# Fitting a minibinder to a DNA breaking-rejoining protein

This site, on a DNA breaking-rejoining protein from Alphaproteobacteria, poses a mixed chemical problem. Exposed isoleucine, methionine and phenylalanine side chains lie among hydroxyl groups, backbone amides and charged residues. A binder has to cover the nonpolar surface while finding partners for the polar groups that it takes away from water.

Target sequence: MNGILLIGATLLALAASQAAQDPVKNVPVEFSKGASSITVKDSVRGYATVNYTVAARAGQTIMVRMNTNNGSSYFNVTAPGADDALFNGSIAGNSFTGKLPSTGNYTVQVYLMRNAARRNEVANYTLTLGLR

Starting minibinder, 94 residues: MAALADLTAADLRRFFKRKLERLFSGGLSEEYIMDFLRDFVEALLQVMRKRGLPENPEDREFYEDLEELYKILKDKDYEAFRSQIFKLAEKLSQ

Structure prediction before any mutation:
């Protein structure tokens, strides 16, 4: 069976899944002249994520902290080109300070843990990023 | 906080203990806590499996407790999962 009905059903399932799981907001981080930190406010719902991209050099220290109204919301930090996060907030909490291992674009990803994401919960957060 | 690659099995055991304490003191329903812990146990076990079996007996026992919790989850025996969480919590408080 290779009809429009089969394709239609598959497309509906994929579309619903992607809408629920895949919305990604990408935010390049730019520090004002002379500033070494920035604070942003935003929210995430369900499986949506917000990715903050920070250009950095090896040996710099990054600081990331998040305040949130949802205890199941966290952030991860991922080095340029890495498959695994160098910091997983769902395990270690919502505060990270660390020396960066490589030069390039780091990703700070804000998300809800899967239990909260599948309930379509919302997290309203304040994220502070510093680089020195 | 150290990078994920630098965390020891003892660090992960301490993080689990602290997470339990925070969850139970925060006014959340038991059902919410258990739903959170089902995901958290899976995430912790993934990290521990990548590091190999702990040599320290106390850390190895914790790893084995997480593996037991995971097997209970695969069987979808949520009442047994709840019972094992409380048993593990009591163990960690000693």
């Amino acid at each position: 069976m290779n009809g429009i009905l089969l394709i239609g059903a598959t497309l509906l399932a994929l579309a619903a899944s992607q809408a629920a799981q895949d919305p990604v907001k990408n935010v390049p981080v730019e520090f004002s002249k002379g500033a070494s930190s920035i604070t942003v406010k935003d929210s995430v719902r369900g499986y949506a994520t917000v990715n903050y991209t920070v250009a950095a050099r090896a040996g710099q220290t990054i600081m990331v902290r998040m305040n949130t109204n949802n205890g199941s919301s966290y952030f991860n930090v991922t080095a340029p080109g890495a498959d695994d996060a160098l910091f997983n907030g769902s395990i270690a909490g919502n505060s990270f300070t660390g020396k960066l291992p490589s030069t390039g674009n780091y990703t700070v990803q804000v998300y809800l843990m899967r239990n909260a994401a599948r309930r379509n919960e919302v997290a309203n957060y304040t994220l502070t990023l510093g680089l020195r | 906080m150290a990078a994920l690659a630098d965390l020891t099995a003892a660090d992960l055991r301490r993080f689990f203990k602290r997470k339990l304490e925070r969850l139970f003191s925060g006014g959340l329903s038991e059902e919410y806590i258990m739903d959170f812990l089902r995901d958290f146990v899976e995430a912790l076990l993934q990290v521990m499996r990548k590091r190999g079996l702990p040599e320290n007996p106390e850390d190895r026992e914790f790893y084995e407790d997480l593996e037991e919790l995971y097997k209970i989850l695969k069987d979808k025996d949520y009442e047994a999962f709840r019972s094992q969480i409380f048993k593990l919590a009591e163990k960690l408080s000693q």

Nothing here is measured in the lab: the structures are predicted, and each effect is called from a computed assessment of the interface.

The starting binder meets the target with its N-terminal loop and first two helices. Each design adds substitutions to the baseline, the best design up to that point, and is compared with it. Substitutions always refer to the binder, and target residues are marked as such.

## K19Q and D35T

When introduced into this binder, K19Q and D35T are predicted to impair binding severely. In the baseline, K19 on helix 1 hydrogen-bonds to target Y74, and D35 on helix 2 forms salt bridges with target R118 and R119. The variant cannot be placed reliably on the target. Neutral threonine cannot replace those bridges, but the loss of lysine may also contribute.

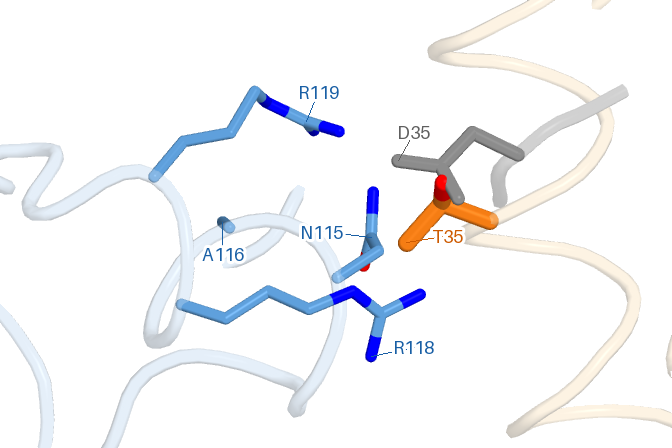
D35T, laid onto the baseline pose, with the old side chain gray, the new one orange and target N115, A116, R118 and R119 blue. Dashes in these pictures mark polar contacts in a single prediction; the description keeps to bonds found in a majority of the models.

## M1F and F36Q

For the M1F and F36Q variant, predicted binding deteriorates sharply. M1, in the N-terminal loop, rests against target F87 and A92, while F36 on helix 2 covers target S72, Y74, M113 and N115. No dependable binding mode emerges afterwards. Either a rigid ring at the terminus or a flexible amide in place of F36 could be responsible.

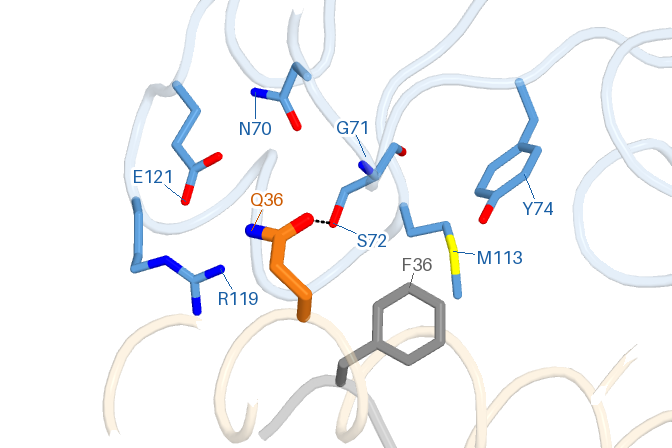
F36Q near target S72, Y74 and M113.

## F36L

F36L on the binder takes predicted binding far below the baseline. Leucine is still hydrophobic, yet the model no longer settles on a pose. This suggests that the surface around target Y74 and M113 needs the breadth or flatness of a ring, which a branched side chain lacks.

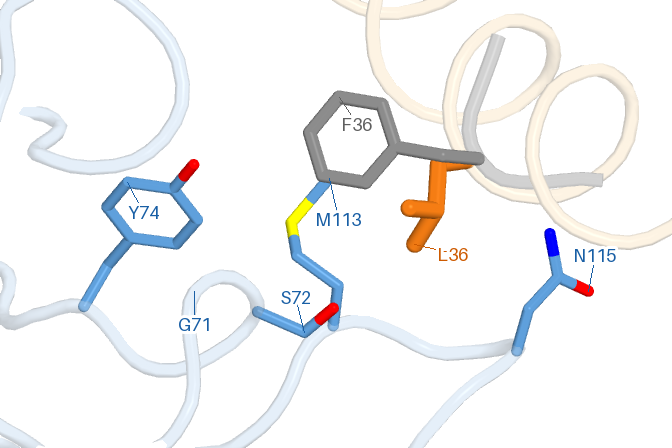
F36L near target S72, Y74, M113 and N115.

## K19R and D39Q

Judged against the baseline, K19R with D39Q confers greatly diminished predicted binding. K19 bonds to target Y74. D39, on helix 2, lies against target R114 and N115, hydrogen-bonds to the latter's backbone and pairs with target R118. The variant's placement is uncertain. Arginine preserves a charge whereas glutamine removes one, making D39Q the likelier cause, though this design cannot separate them.

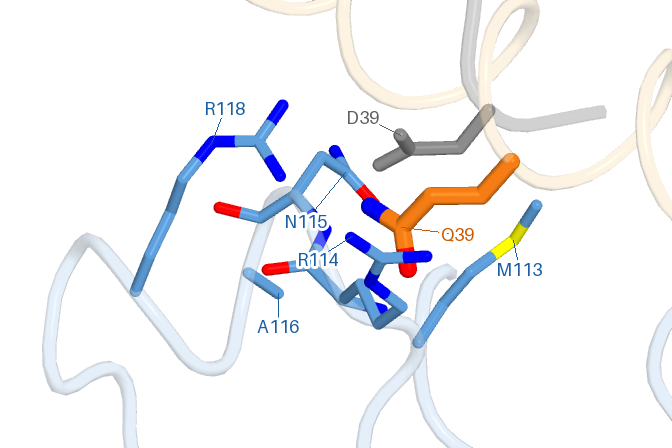
D39Q, laid onto the baseline pose, near target R114, N115 and R118.

## L12V

Predicted affinity for the L12V variant goes down. L12, on helix 1, only grazes target I91, and the valine variant has no trustworthy pose. So slight a contact hardly explains the loss. Valine's lower preference for helices may play a part.

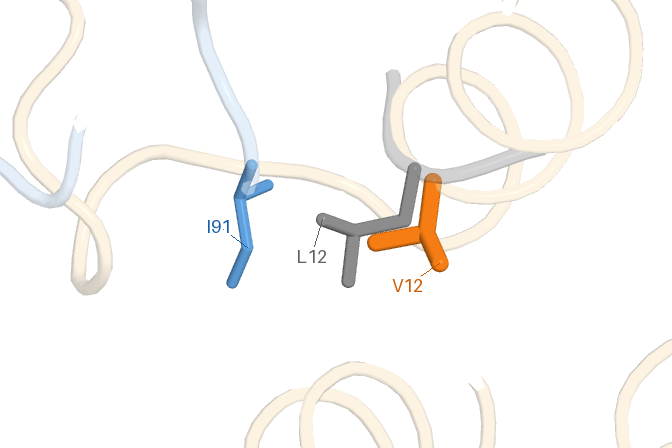
L12V beside target I91.

## M1F

Consider M1F alone: it is expected to hurt binding badly. Methionine's contact with target F87 and A92 gives way to an unresolved arrangement, perhaps because a rigid ring cannot fit where a flexible chain does. M1F could therefore account for the earlier loss with F36Q, leaving the effect of that glutamine unknown.

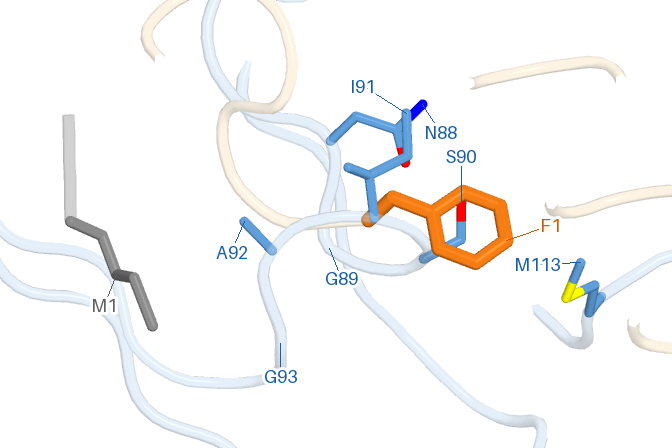
M1F, laid onto the baseline pose, near target N88, S90, I91 and A92.

## M1S

When introduced into this binder, M1S greatly improves predicted binding. Serine gives up methionine's contact with target F87 but stays against target A92 and hydrogen-bonds to its backbone. Its own backbone bonds to that of target S95. A small polar residue plausibly lets the terminus approach closely enough for these bonds.

Elsewhere, L4 gains contact with target N88, and D35 and D39 make new interactions with target N115. F36 loses contact with target Y74 and N115, and D39 loses its bridge to target R118. M1S is carried forward into the baseline.

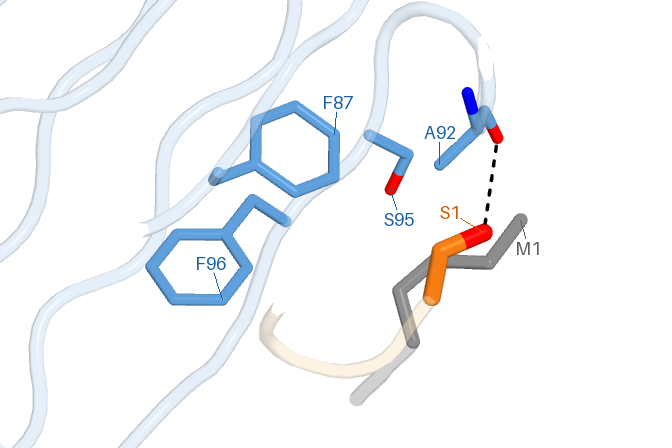
M1S near target F87, A92, S95 and F96.

## Y32R

For the Y32R variant, modelled binding deteriorates steeply. Y32, on helix 2, lies against target R119, and no reliable pose remains after the substitution. Replacing an aromatic face with a positive charge next to an arginine probably costs packing and adds repulsion.

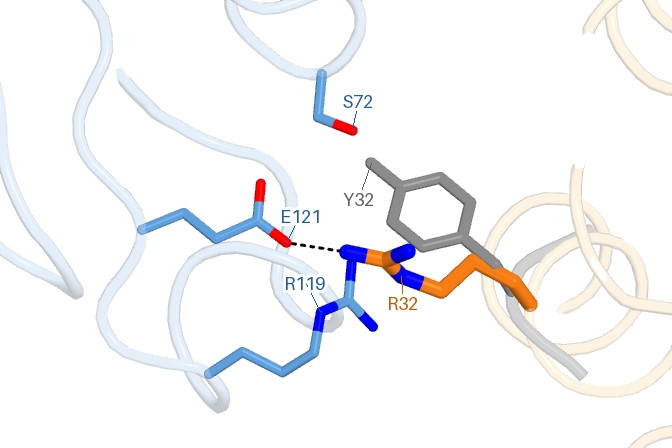
Y32R near target S72, R119 and E121.

## F15L and F36H

F15L and F36H on the binder bring predicted binding up from the baseline. On helix 1, L15 keeps phenylalanine's contacts with target I91 and A92. H36 keeps those with target S72 and M113 and adds hydrogen bonds to target S72 and Y74. Binder A3 also comes to rest on target F96.

Histidine offers a flat ring whose nitrogens can pair with hydroxyls, a plausible advantage here, although its effect is not separated from that of F15L. Both substitutions join the baseline.

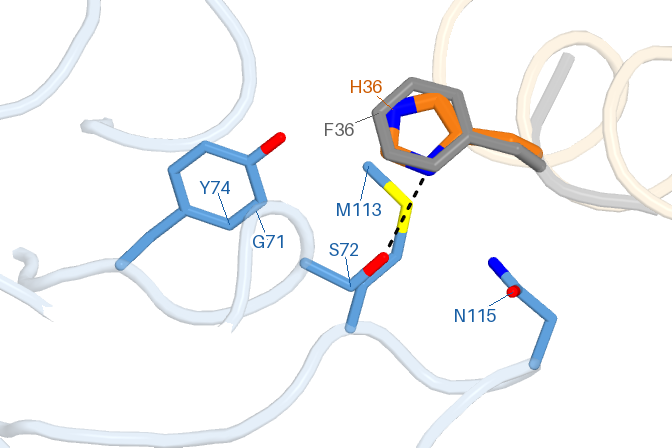
F36H near target S72, Y74 and M113.

## H36F and F40I

Judged against the baseline, H36F with F40I confers essentially no change in predicted binding. Position 36 keeps its packing but loses the hydrogen bonds to target S72 and Y74. Position 40, a turn further along helix 2, stays on target S90 and trades target I91 for M113. K19 gains a bond to the backbone of target S90, while L15 leaves target I91.

Gains and losses may cancel, or histidine's bonds may be worth little. The baseline retains H36 and F40.

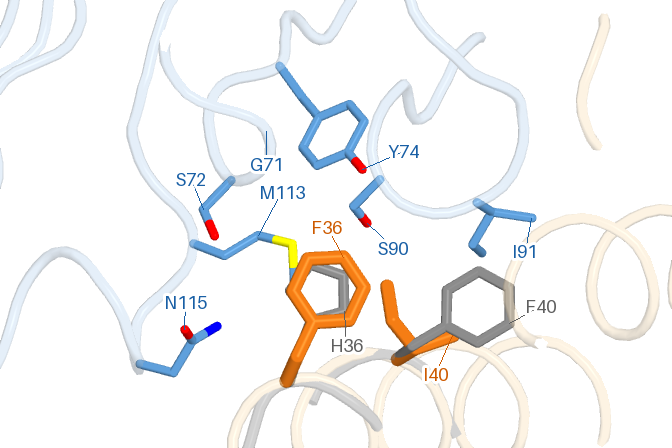
H36F and F40I near target S72, Y74, S90, I91 and M113.

## Y32L and E42N

Predicted affinity for the Y32L and E42N variant drops a long way. The substitutions remove from helix 2 both the ring against target R119 and the carboxylate paired with target R114. The new complex is too uncertain to interpret, and either loss could matter.

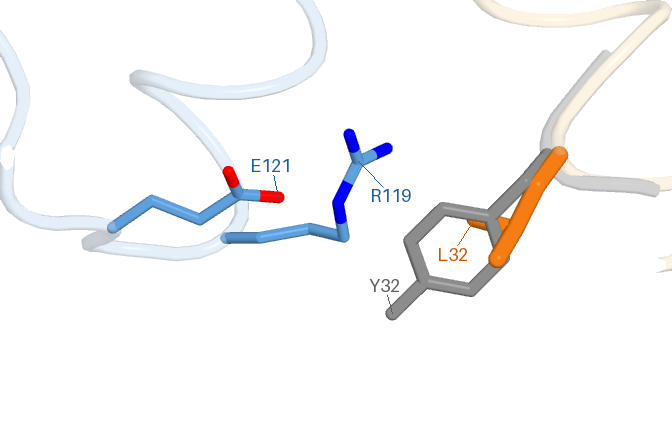
Y32L, laid onto the baseline pose, near target R119 and E121.

## S1F and D35S

Take S1F with D35S: the pair is predicted to hurt binding heavily. In the baseline, S1 bonds to the backbone of target A92 and S95, while D35 touches target N115 and bridges to target R118 and R119. The variant finds no convincing pose. Phenylalanine at position 1 has already proved costly in prediction, so the price of losing D35 remains unclear.

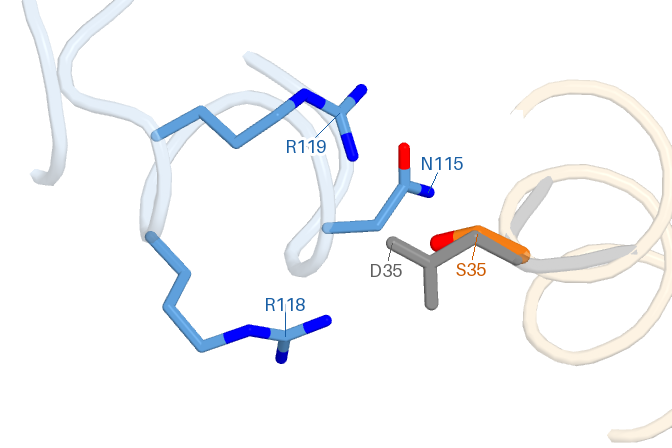
D35S, laid onto the baseline pose, near target N115, R118 and R119.

## A2V

When introduced into this binder, A2V strongly impairs computed binding. A2, in the terminal loop, makes only glancing contact with target F87, A92 and F96, and the variant cannot be positioned with confidence. These contacts do not explain so large an effect. A branched side chain might crowd the loop or distort its backbone.

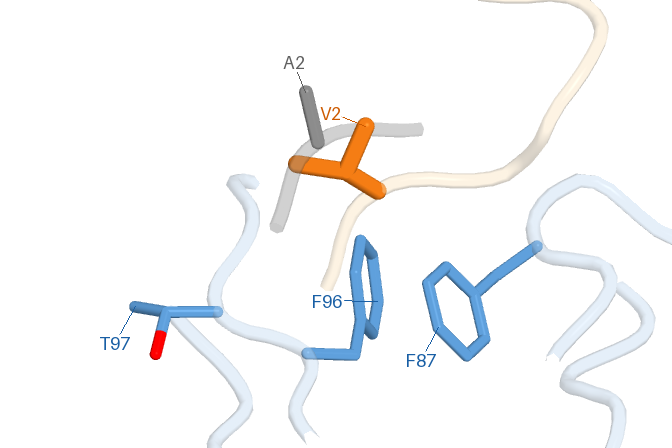
A2V, laid onto the baseline pose, near target F87, F96 and T97.

## K19R

For the K19R variant, predicted binding improves. Arginine keeps lysine's hydrogen bond to target Y74, lies against that residue and also bonds to the backbone of target S90. Its broad guanidinium group, with several hydrogen-bond donors, seems suited to spanning these partners. Nearby, binder R22 gains bonds to target Y74 and the backbone of target G71, while F40 loses contact with target S90.

K19R enters the baseline. The result also points toward D39Q as the cause of the earlier paired loss, although the surrounding sequence now differs.

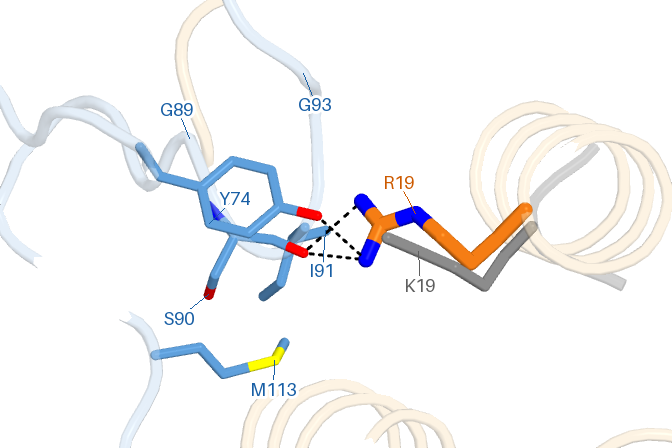
K19R near target Y74, G89, S90 and I91.

## R13A and F40L

R13A and F40L on the binder move predicted binding above the baseline. Position 13, on helix 1, has no persistent target contact as either residue. L40 keeps phenylalanine's contact with target I91, which gains binder L44 as a neighbour and loses binder L15.

The smaller leucine may let helix 2 settle around target I91, and alanine may stabilize helix 1, but neither effect is isolated. Both substitutions are carried forward.

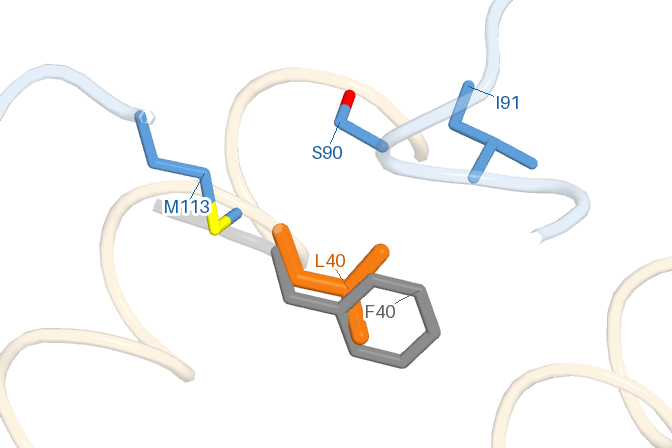
F40L near target S90, I91 and M113.

## L4R and Y32Q

Judged against the baseline, L4R with Y32Q confers much weaker predicted binding. L4, in the terminal loop, pairs backbone to backbone with target L86. Y32 here hydrogen-bonds to target S72 and E121 and lies against target R119 and E121. The variant has no well-defined pose. Arginine could in principle keep a backbone bond, whereas glutamine lacks tyrosine's ring and reach, but either substitution may contribute.

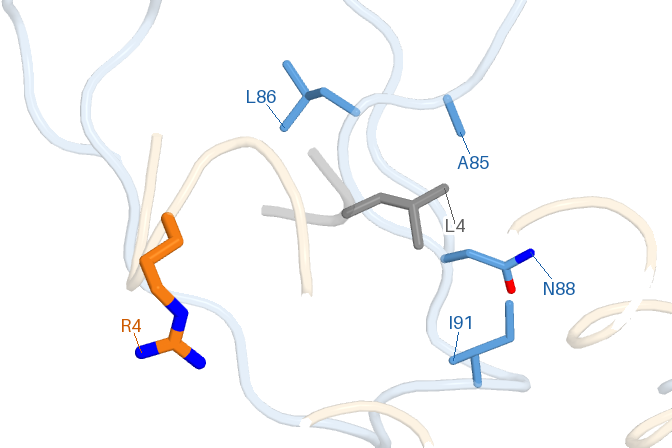
L4R, laid onto the baseline pose, near target A85, L86, N88 and I91.

## Y32W and H36V

Predicted affinity for the Y32W and H36V variant falls sharply. Tryptophan still meets target R119 but loses tyrosine's bonds to target S72 and E121. Valine loses histidine's bond to target S72 and its packing against target Y74 and M113, merely brushing target M113 and N115.

New contacts from L4 to target N88 and from D39 to target M113 evidently do not compensate. Both substitutions withdraw partners from the same patch, so they may share the cost.

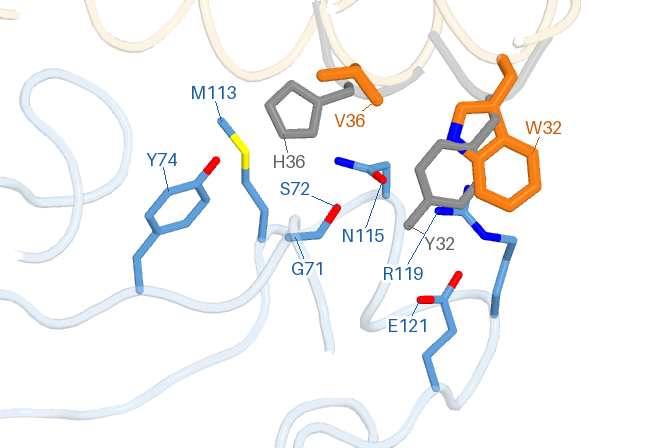
Y32W and H36V near target S72, Y74, M113, R119 and E121.

## The design with M1S, R13A, F15L, K19R, F36H and F40L

The best design overall is the baseline reached with R13A and F40L. It is predicted to bind far better than the starting design, and its interface is modelled with confidence.

Final sequence: SAALADLTAADLARLFKRRLERLFSGGLSEEYIMDHLRDLVEALLQVMRKRGLPENPEDREFYEDLEELYKILKDKDYEAFRSQIFKLAEKLSQ

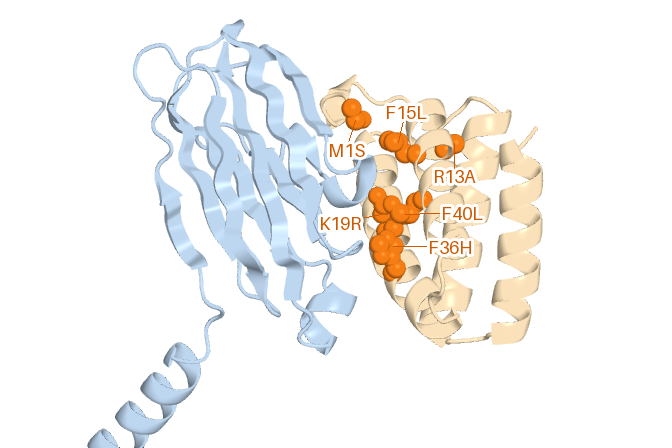
The whole final complex, with the target pale blue, the binder pale orange and the side chains that differ from the start as orange spheres.

## What this target wants from a binder

The predictions favor a compact N-terminus that can pair with the target's strands. In the final model, S1 makes backbone bonds with target S95 and T97, L4 does so with target L86, and A3 rests on target F96. Phenylalanine at position 1 and valine at position 2 are strongly disfavored.

Around target S72 and Y74, they favor side chains that combine flat surfaces with hydrogen bonding: arginine at binder position 19, tyrosine at 32 and histidine at 36. Phenylalanine also appears workable at 36, but leucine does not. Every design that replaces Y32 fares much worse, although only arginine is tested alone.

Around target I91 and A92, the favored design offers aliphatic side chains at L15, L40, A43 and L44, and keeps leucine over valine at position 12. At the charged edges, binder D35, D39 and E42 face target R119 and R114, while binder K50 pairs with target D84. The predictions favor keeping those binder acids, with the caution that each is only ever neutralized alongside another substitution.